User: The target is a DUF7668 domain-containing protein from Hymenobacter: MAAGLFLGYLAIMNQHLSALMTQVVIDLVNGNYQKLVDESQEERQKPEWLEEAVRQYPGKLTQPPAEAFDGMDVYEIDGTHQVLAEFDLWVNNEPSDLTVKVLVYQPYENMRYTVWDLLVM

The starting binder is a nanobody: QVQLQESGGGLVQPGGSLRLSCAASGFLSDYRSLRWYRQAPGEEREFVAFIRNKRGRTNYADSVKGRFTISRDNGKNTLYLQMNSLKPEDTAVYFCVAIDVNSDRSWGQGTQVTVSS

The predicted pose of the binder on its target:
Amino acid sequence: MAAGLFLGYLAIMNQHLSALMTQVVIDLVNGNYQKLVDESQEERQKPEWLEEAVRQYPGKLTQPPAEAFDGMDVYEIDGTHQVLAEFDLWVNNEPSDLTVKVLVYQPYENMRYTVWDLLVM
Amino acid sequence: QVQLQESGGGLVQPGGSLRLSCAASGFLSDYRSLRWYRQAPGEEREFVAFIRNKRGRTNYADSVKGRFTISRDNGKNTLYLQMNSLKPEDTAVYFCVAIDVNSDRSWGQGTQVTVSS
């Protein structure tokens, strides 16, 4: 199980996490809050809470460039098969401090997630 | 709650430089975001810069871009703000802030920066 196999696993994991976060951000930009809540595996957020968090933040939420997702923070949660992905959303075409946190479940190819938090970091 | 203490403030002439430090009683690496804010007399507190903990992404207020640099040294458990090309409008009390995973903030006591000829 050489380092090459481990690095291949991380690259595949990162591709799945980036694809998942990209879709979550598309839905936030388009105001699809009910979809995000319906797709969430746990009852953590409500559509009106997500909408209010976006509405209260000054400026217009905008789609990030694809390479922005390469820089998101991923935290493994000890004792679980889950990671917490944190992405700083873009407002007026620039990175912001409005952060979406998404809990992602293994196996990552199944794209199972919960929108965990949307708040200023 | 981490205890934060800023230092490095003082009186400096326009165009000068200062480096602020923020020492912590607990591990700054346990926090998700570290920030500098400032407050001039009679003004509301103003965001200056942040650095995210894991990948070190930074962001700056437009008023300081290109002049200020936020950084951290986990070995010394210290957050820094390098301030170059200082202007009179940079005069303020500067605060460091540590933000945990729940967006709960721990504030320092502040250090005075005065830019005057």

Numbering sequentially along each chain, how does it sit?

Reply: All structures and binding changes here are computed, not measured. The binder meets an acidic patch on the target's strands and loops. Its Arg32 and Arg35 in CDR1, and Arg52 and Arg57 in CDR2, form salt bridges among the target's Asp73, Glu86, Asp88 and Asp97. CDR3 lies against the target's last residues, Leu119 to Met121. This design is the initial baseline.

User: The first candidate edits the binder with Arg32→Ser, Arg52→Tyr and Ile99→Gly. Arg32 pairs with target Glu86, Arg52 with Glu86 and Asp88, and Ile99 in CDR3 touches Met121. In which direction does this push binding?

Reply: Sharply downward, by prediction, with no reliable placement on the target. Removing two positive charges from an acidic patch is a likely cause, though glycine also gives up a nonpolar contact.

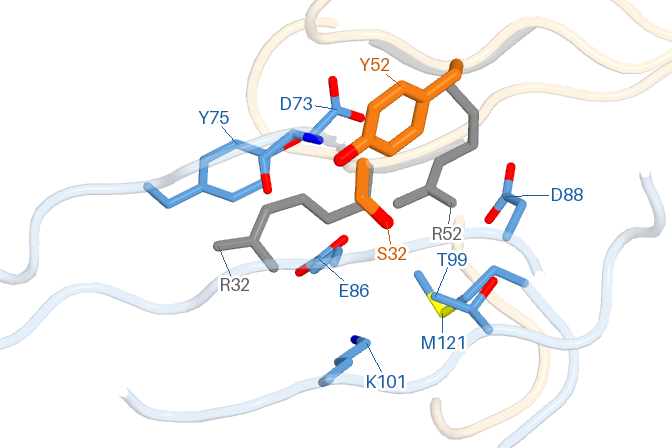
Arg52→Tyr and Arg32→Ser overlaid on the baseline pose near Glu86 and Asp88, with old side chains gray, new ones orange and target residues blue. Here and below, any dashes link polar atoms that lie close in one sampled model; some don't hold up in repeat predictions, and the text doesn't count them.

User: Next are Arg32→Met, Arg55→Phe and Arg105→Ser. Besides Arg32's salt bridge, Arg55 in CDR2 and Arg105 in CDR3 hydrogen-bond to the target backbone at Met72 and Val120. Gain, loss, or wash?

Reply: A large predicted loss, and no convincing complex forms. All three replacements are neutral, which probably weakens attraction to the acidic surface.

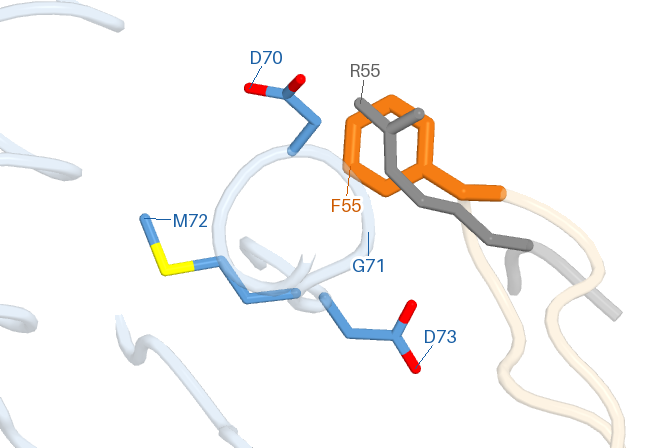
Arg55→Phe beside target residues Asp70 to Asp73.

User: Take Arg35→Lys alone. The arginine lies against target Asp97, pairs with its charge and bonds to Met121's backbone. Predict the effect on complex formation.

Reply: It is predicted to be favoured, and this becomes the baseline. Lysine keeps both the salt bridge and the backbone bond. Its smaller tip may fit better, but the contacts don't show why it gains.

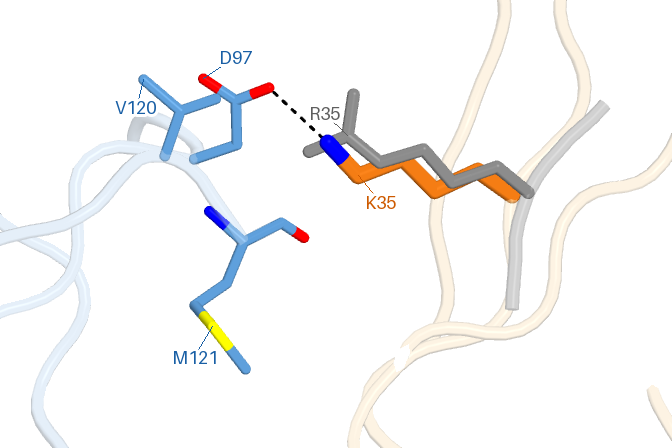
Arg35→Lys with target Asp97, Val120 and Met121.

User: Now Arg32→Ile, Ser33→Val and Lys35→Tyr, all in CDR1. Arg32 and Lys35 pair with target Glu86 and Asp97, and Ser33 bonds to Met121's backbone. Does this outperform the baseline?

Reply: No, it is predicted to fall far short, without a dependable pose. None of these side chains can form a salt bridge, and valine lacks serine's hydroxyl, so lost polar pairing may be responsible.

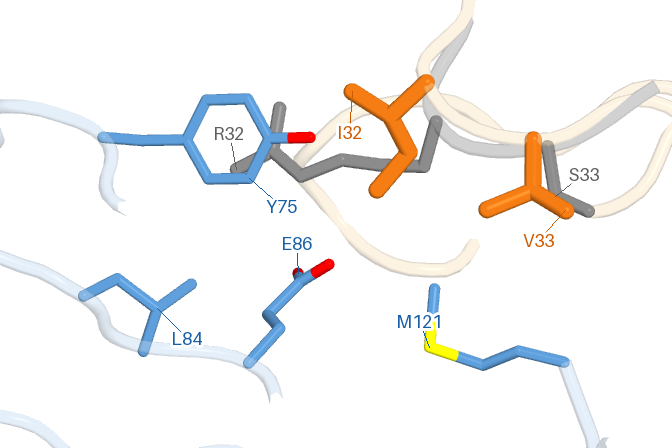
Arg32→Ile and Ser33→Val near target Tyr75, Glu86 and Met121.

User: Asn59 in CDR2 hydrogen-bonds to the backbone of target Pro95. Which way does Asn59→His move binding?

Reply: Nowhere; predicted binding stays about level, and the baseline stands. Histidine rests against Pro95 instead of bonding to it, apparently an even trade.

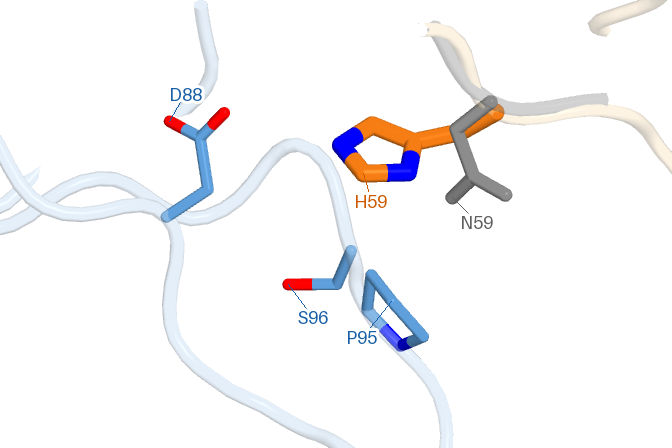
Asn59→His near target Asp88, Pro95 and Ser96.

User: Quick check on Ser33→Arg, Asn59→Leu and Arg105→Gln. The old residues bond to the target backbone at Met121, Pro95 and Val120, respectively. Gain, loss, or wash?

Reply: A predicted loss. Arg33 pairs with target Asp88 and Leu59 touches Pro95 and Ser96, but Gln105 makes no lasting contact. The binder's Arg57 also loses Asp88, so the added arginine may merely displace an existing partner.

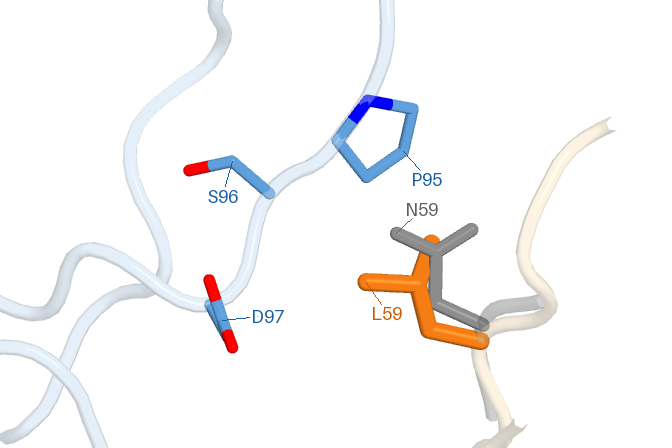
Asn59→Leu beside target Pro95, Ser96 and Asp97.

User: Consider Phe50→Tyr, Arg57→Gln and Val101→Asp. Phe50 in CDR2 rests on target Ser96 and Asp97, Arg57 pairs with Asp88, and Val101 in CDR3 bonds through its backbone to Lys101. What happens to complex formation?

Reply: It is predicted to be disfavoured. Tyr50 adds hydrogen bonds to target Asp88 and Ser96, and Asp101 keeps the backbone bond, but Gln57 only grazes Gly71 and Asp88. The new bonds may not repay the lost salt bridge and added negative charge.

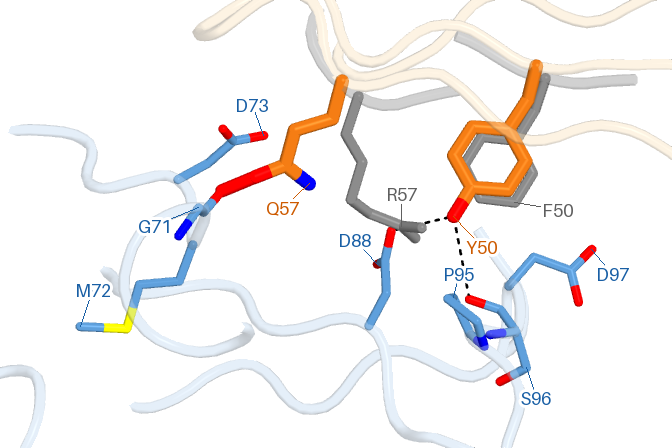
Phe50→Tyr and Arg57→Gln near target Gly71, Asp88, Ser96 and Asp97.

User: Ser103 in CDR3 touches target Leu119 and bonds to Val120's backbone. Does Ser103→Asp beat the baseline?

Reply: No, predicted binding is far weaker, and the binder finds no clear position. This single edit probably puts a carboxylate where it is poorly accommodated, beside nonpolar Leu119 on an already acidic target.

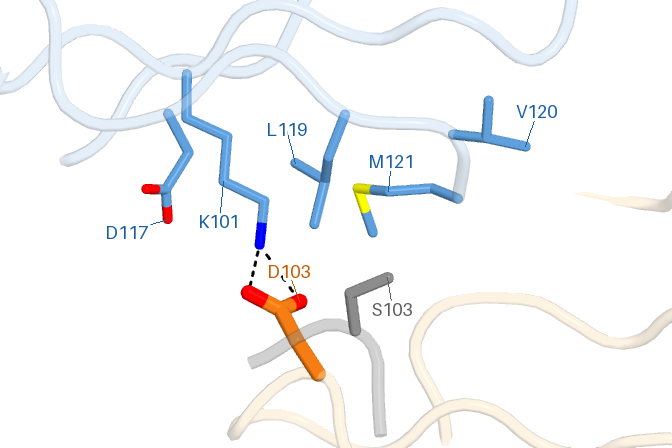
Ser103→Asp among target Lys101, Asp117, Leu119 and Val120.

User: How about Arg32→Tyr, Arg52→Lys and Arg57→Met? Arg32 touches target Tyr75 and Met121 and pairs with Glu86, while the other two pair with Asp88. Upward or downward?

Reply: Steeply downward in the prediction. Lys52 keeps its bridge to target Asp88, Tyr32 hydrogen-bonds there, and Met57 lies against Asp88 and Pro95. The salt bridges from positions 32 and 57 are gone, suggesting that neutral contacts substitute poorly.

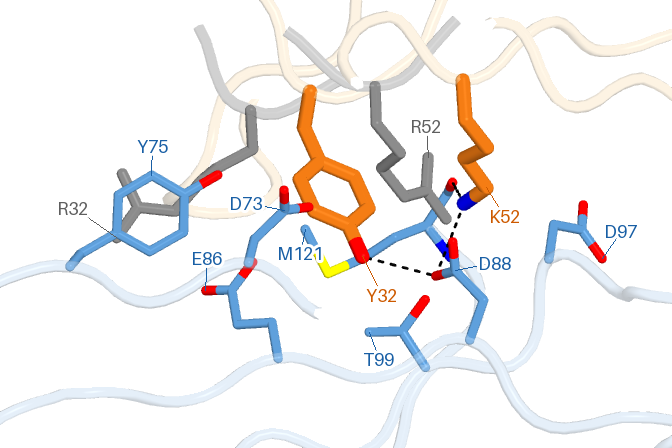
Arg32→Tyr and Arg52→Lys near target Glu86, Asp88 and Met121.

User: Next come Lys54→Ser, Asn59→His and Val101→Ala. Lys54 in CDR2 lies along target Asp73 to Tyr75, bonding to Val74's backbone. Asn59 bonds to Pro95, and Val101's backbone to Lys101. Gain, loss, or wash?

Reply: A predicted gain, and all three edits enter the baseline. Ser54 hydrogen-bonds to target Asp73, His59 bonds to Pro95 while touching Ser96 and Asp97, and Ala101 keeps the backbone bond. Histidine alone made little difference earlier, so the benefit may come from the other edits or the combination.

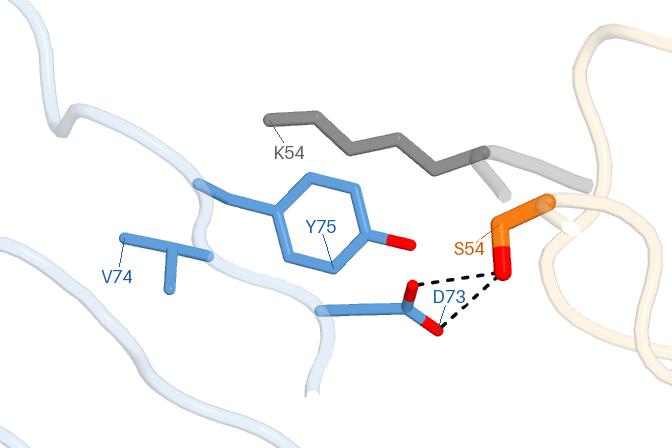
Lys54→Ser beside target Asp73, Val74 and Tyr75.

User: Take Lys35→Arg, Arg57→Tyr and His59→Asn. Lys35 holds target Asp97 and Met121, Arg57 now pairs with Asp73 and Asp88, and His59 contacts Pro95 to Asp97. How should complex formation respond?

Reply: It is predicted to be strongly disfavoured, with no trustworthy pose. Two edits restore starting residues that allowed docking, so suspicion falls on Tyr57, which cannot balance the target's aspartates.

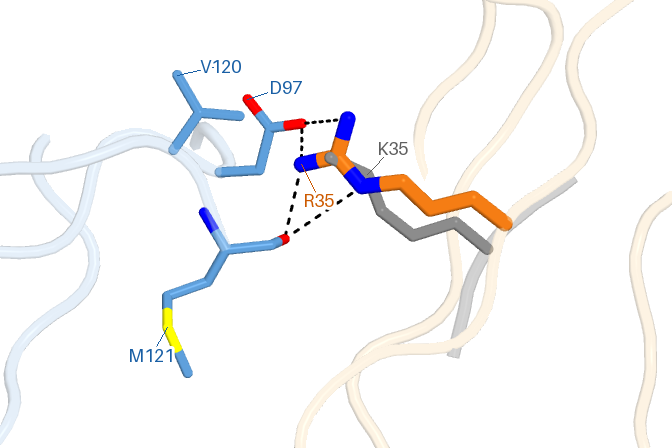
Lys35→Arg near target Asp97, Val120 and Met121.

User: Now Lys35→Asp, Phe50→Tyr and Ser103→Gly. Lys35 pairs with target Asp97, Phe50 touches Asp97 and Met121, and Ser103 touches Leu119 and now bonds to Lys101. Is this an improvement?

Reply: No, it is predicted to do far worse, and its placement is unresolved. Asp35 would face target Asp97 with like charge, a plausible cause, although the other edits may contribute.

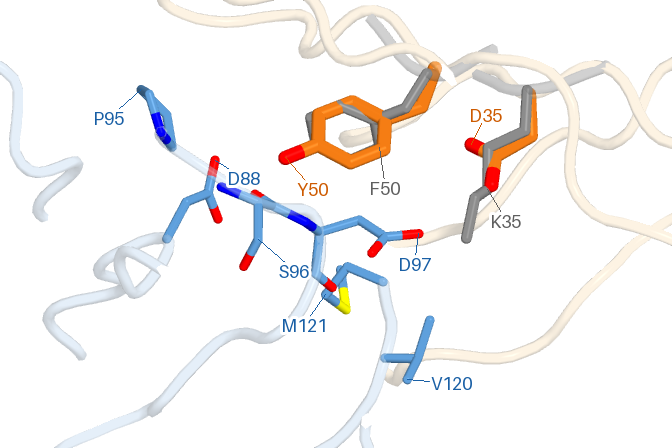
Phe50→Tyr and Lys35→Asp overlaid on the baseline pose near target Asp97 and Met121.

User: With Phe50→Leu, Arg57→Val and Ile99→Lys, the old residues at 50 and 99 both touch target Met121, and Arg57 bridges Asp73 and Asp88. Where does binding go?

Reply: Far downward, the prediction says, with no credible docking. Valine cannot make those salt bridges, and lysine puts a charge beside a greasy methionine. Preserving net charge seems insufficient when that charge moves elsewhere.

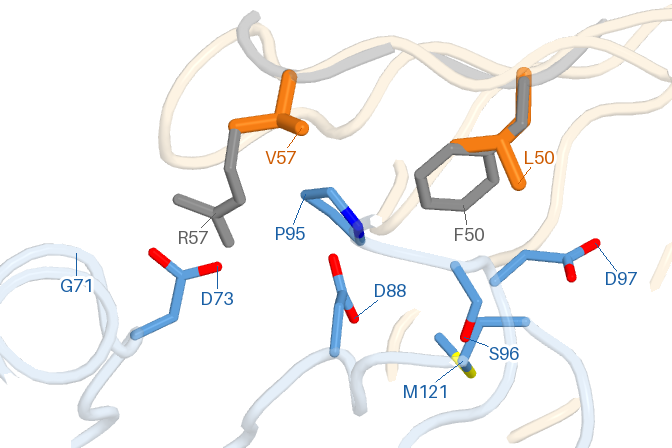
Arg57→Val and Phe50→Leu overlaid on the baseline pose near target Asp73, Asp88 and Asp97.

User: Consider Tyr31→Val, Ser33→Ala and Ile99→Val. Tyr31 in CDR1 has no consistent target contact, Ser33 now just brushes Met121, and Ile99 rests against it. Gain, loss, or wash?

Reply: A predicted gain, making this the baseline. The edited positions keep much the same contacts, while the binder's Arg52 settles against Asp88 and Arg105 gains a bond to Met121's backbone. Smaller side chains may let neighbours seat better, but no single edit can be credited.

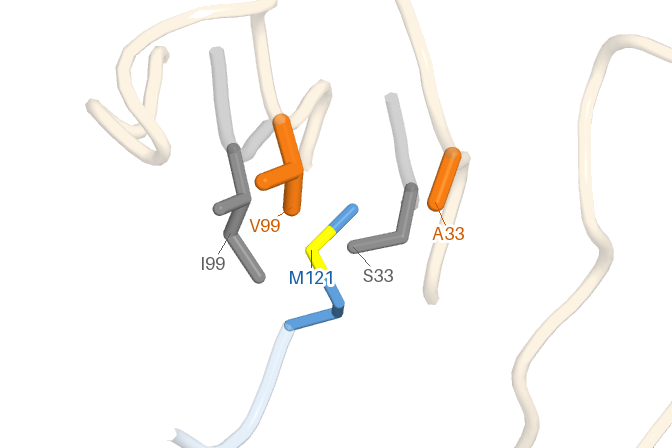
Ile99→Val and Ser33→Ala beside target Met121.

User: His59 bonds to target Pro95's backbone and lies against Ser96 and Asp97. Predict what His59→Arg does to complex formation.

Reply: It is predicted to be heavily disfavoured. Arginine touches only Ser96 and forms no salt bridge. The long side chain probably fits this loop poorly, so extra positive charge is no automatic benefit.

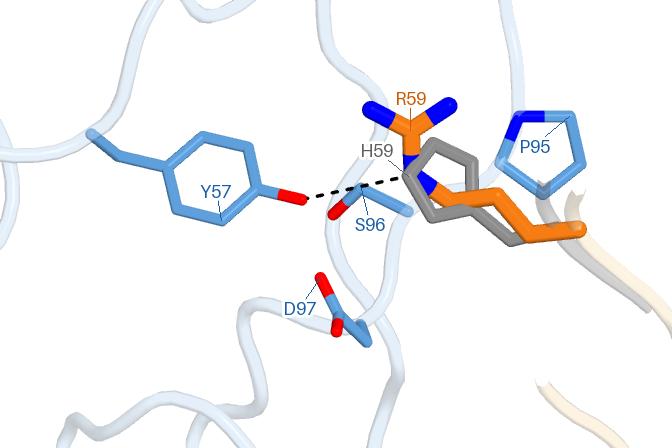
His59→Arg near the target's Tyr57, Pro95, Ser96 and Asp97.

User: Next are Arg32→Trp, His59→Leu and Arg105→Ile. Arg32 touches target Tyr75 and pairs with Glu86, His59 bonds to Pro95, and Arg105 bonds to the backbone of Val120 and Met121. Does this outperform the baseline?

Reply: No, it is predicted to underperform badly, with no well-defined complex. Three polar contacts give way to hydrophobic side chains, likely leaving the target's oxygens without partners.

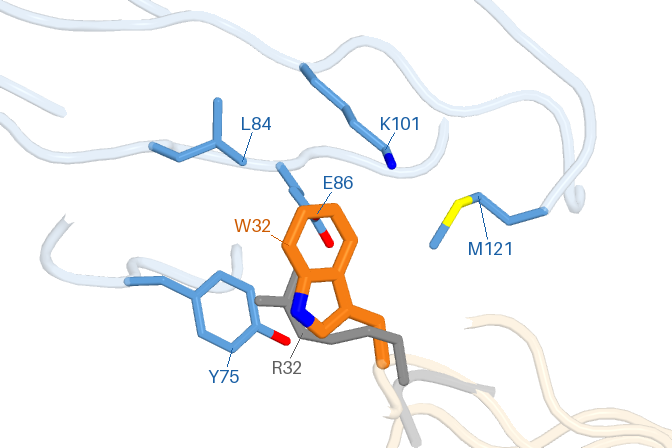
Arg32→Trp near target Tyr75, Glu86, Lys101 and Met121.

User: What of Lys35→Leu, Arg57→Phe and Val99→Ile? Lys35 and Arg57 pair with target Asp97 and Asp88, and Val99 touches Met121. Which direction?

Reply: Predicted binding drops sharply, and the pose is uncertain. Ile99 was tolerated before, so stripping the partners from two target aspartates is the likelier explanation.

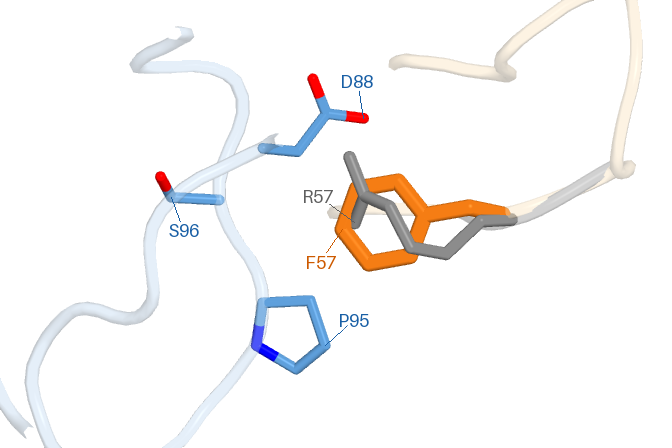
Arg57→Phe overlaid on the baseline pose near target Asp88, Pro95 and Ser96.

User: Take Phe50→Leu, Ser103→Gly and Arg105→Met. Phe50 rests on target Asp97 and Met121, Ser103 contacts Lys101 and Leu119, and Arg105 bonds to Val120 and Met121. Gain, loss, or wash?

Reply: A large predicted loss. The binder shifts, and all three replacements only skim the target. Neither Gly103 nor Met105 has a side chain suited to hydrogen bonding, which probably loosens the hold on the target's tail.

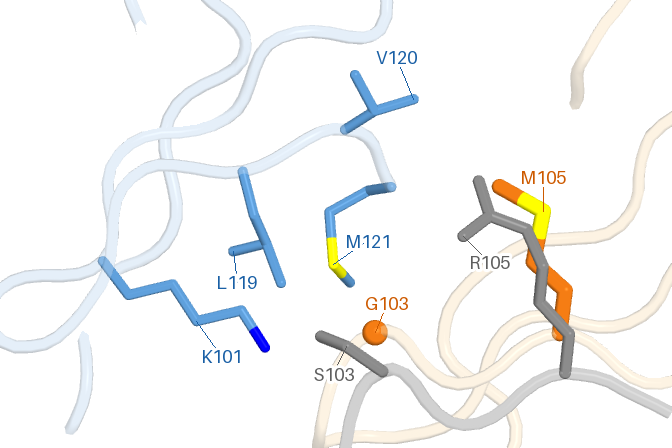
Ser103→Gly and Arg105→Met near target Lys101 and Leu119 to Met121.

User: Now Lys35→Arg, Arg55→Asn and Arg105→Gln. Lys35 holds target Asp97 and Met121, Arg55 bonds to Gly71 and pairs with Asp73, and Arg105 bonds to Val120 and Met121. What is expected for complex formation?

Reply: It is predicted to be much less favourable. Arg35 keeps lysine's contacts and Asn55 keeps the Gly71 bond, but the Asp73 bridge from position 55 disappears and Gln105 loses steady contact. Losing two charges likely matters, and Arg35 was already the weaker choice.

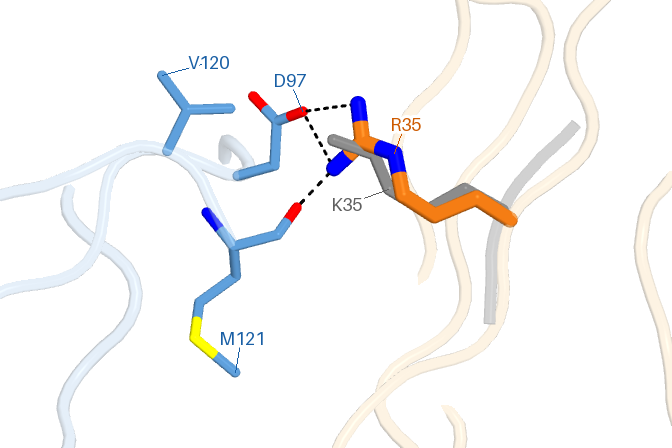
Lys35→Arg with target Asp97, Val120 and Met121.

User: Which design comes out best overall?

Reply: The one carrying Tyr31→Val, Ser33→Ala, Arg35→Lys, Lys54→Ser, Asn59→His, Ile99→Val and Val101→Ala. It is predicted to bind far better than the start, with a confidently modelled interface: QVQLQESGGGLVQPGGSLRLSCAASGFLSDVRALKWYRQAPGEEREFVAFIRNSRGRTHYADSVKGRFTISRDNGKNTLYLQMNSLKPEDTAVYFCVAVDANSDRSWGQGTQVTVSS

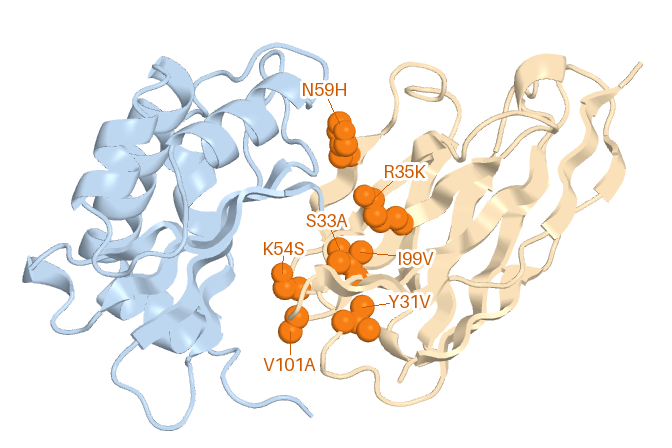
The whole final complex, target pale blue and binder pale orange, with side chains that differ from the start as orange spheres.

User: So what does this target want from a binder?

Reply: The predictions favour positive side chains placed directly against its acids. Binder Arg32 meets Glu86, Lys35 meets Asp97, Arg55 meets Asp73, Arg57 meets Asp88, and Arg52 spans Asp73, Glu86 and Asp88. Framework Lys65 adds a bridge to Glu94. At position 35, lysine is preferred to arginine.

Around the target's tail, they favour nonpolar Phe50 and Val99 against Met121, a small neutral Ser103 beside Leu119, and Arg105 bonding to the backbone. Histidine or asparagine at 59 suits the Pro95 loop. Smaller residues at 31, 33, 54, 99 and 101 do well, though only tested in combinations.

They argue against aspartate at 103, arginine at 59, and neutral or acidic replacements at 32, 35, 52, 55, 57 and 105. Those replacements all come alongside other edits, so the case for keeping the charged network is firmer than the case for any one member.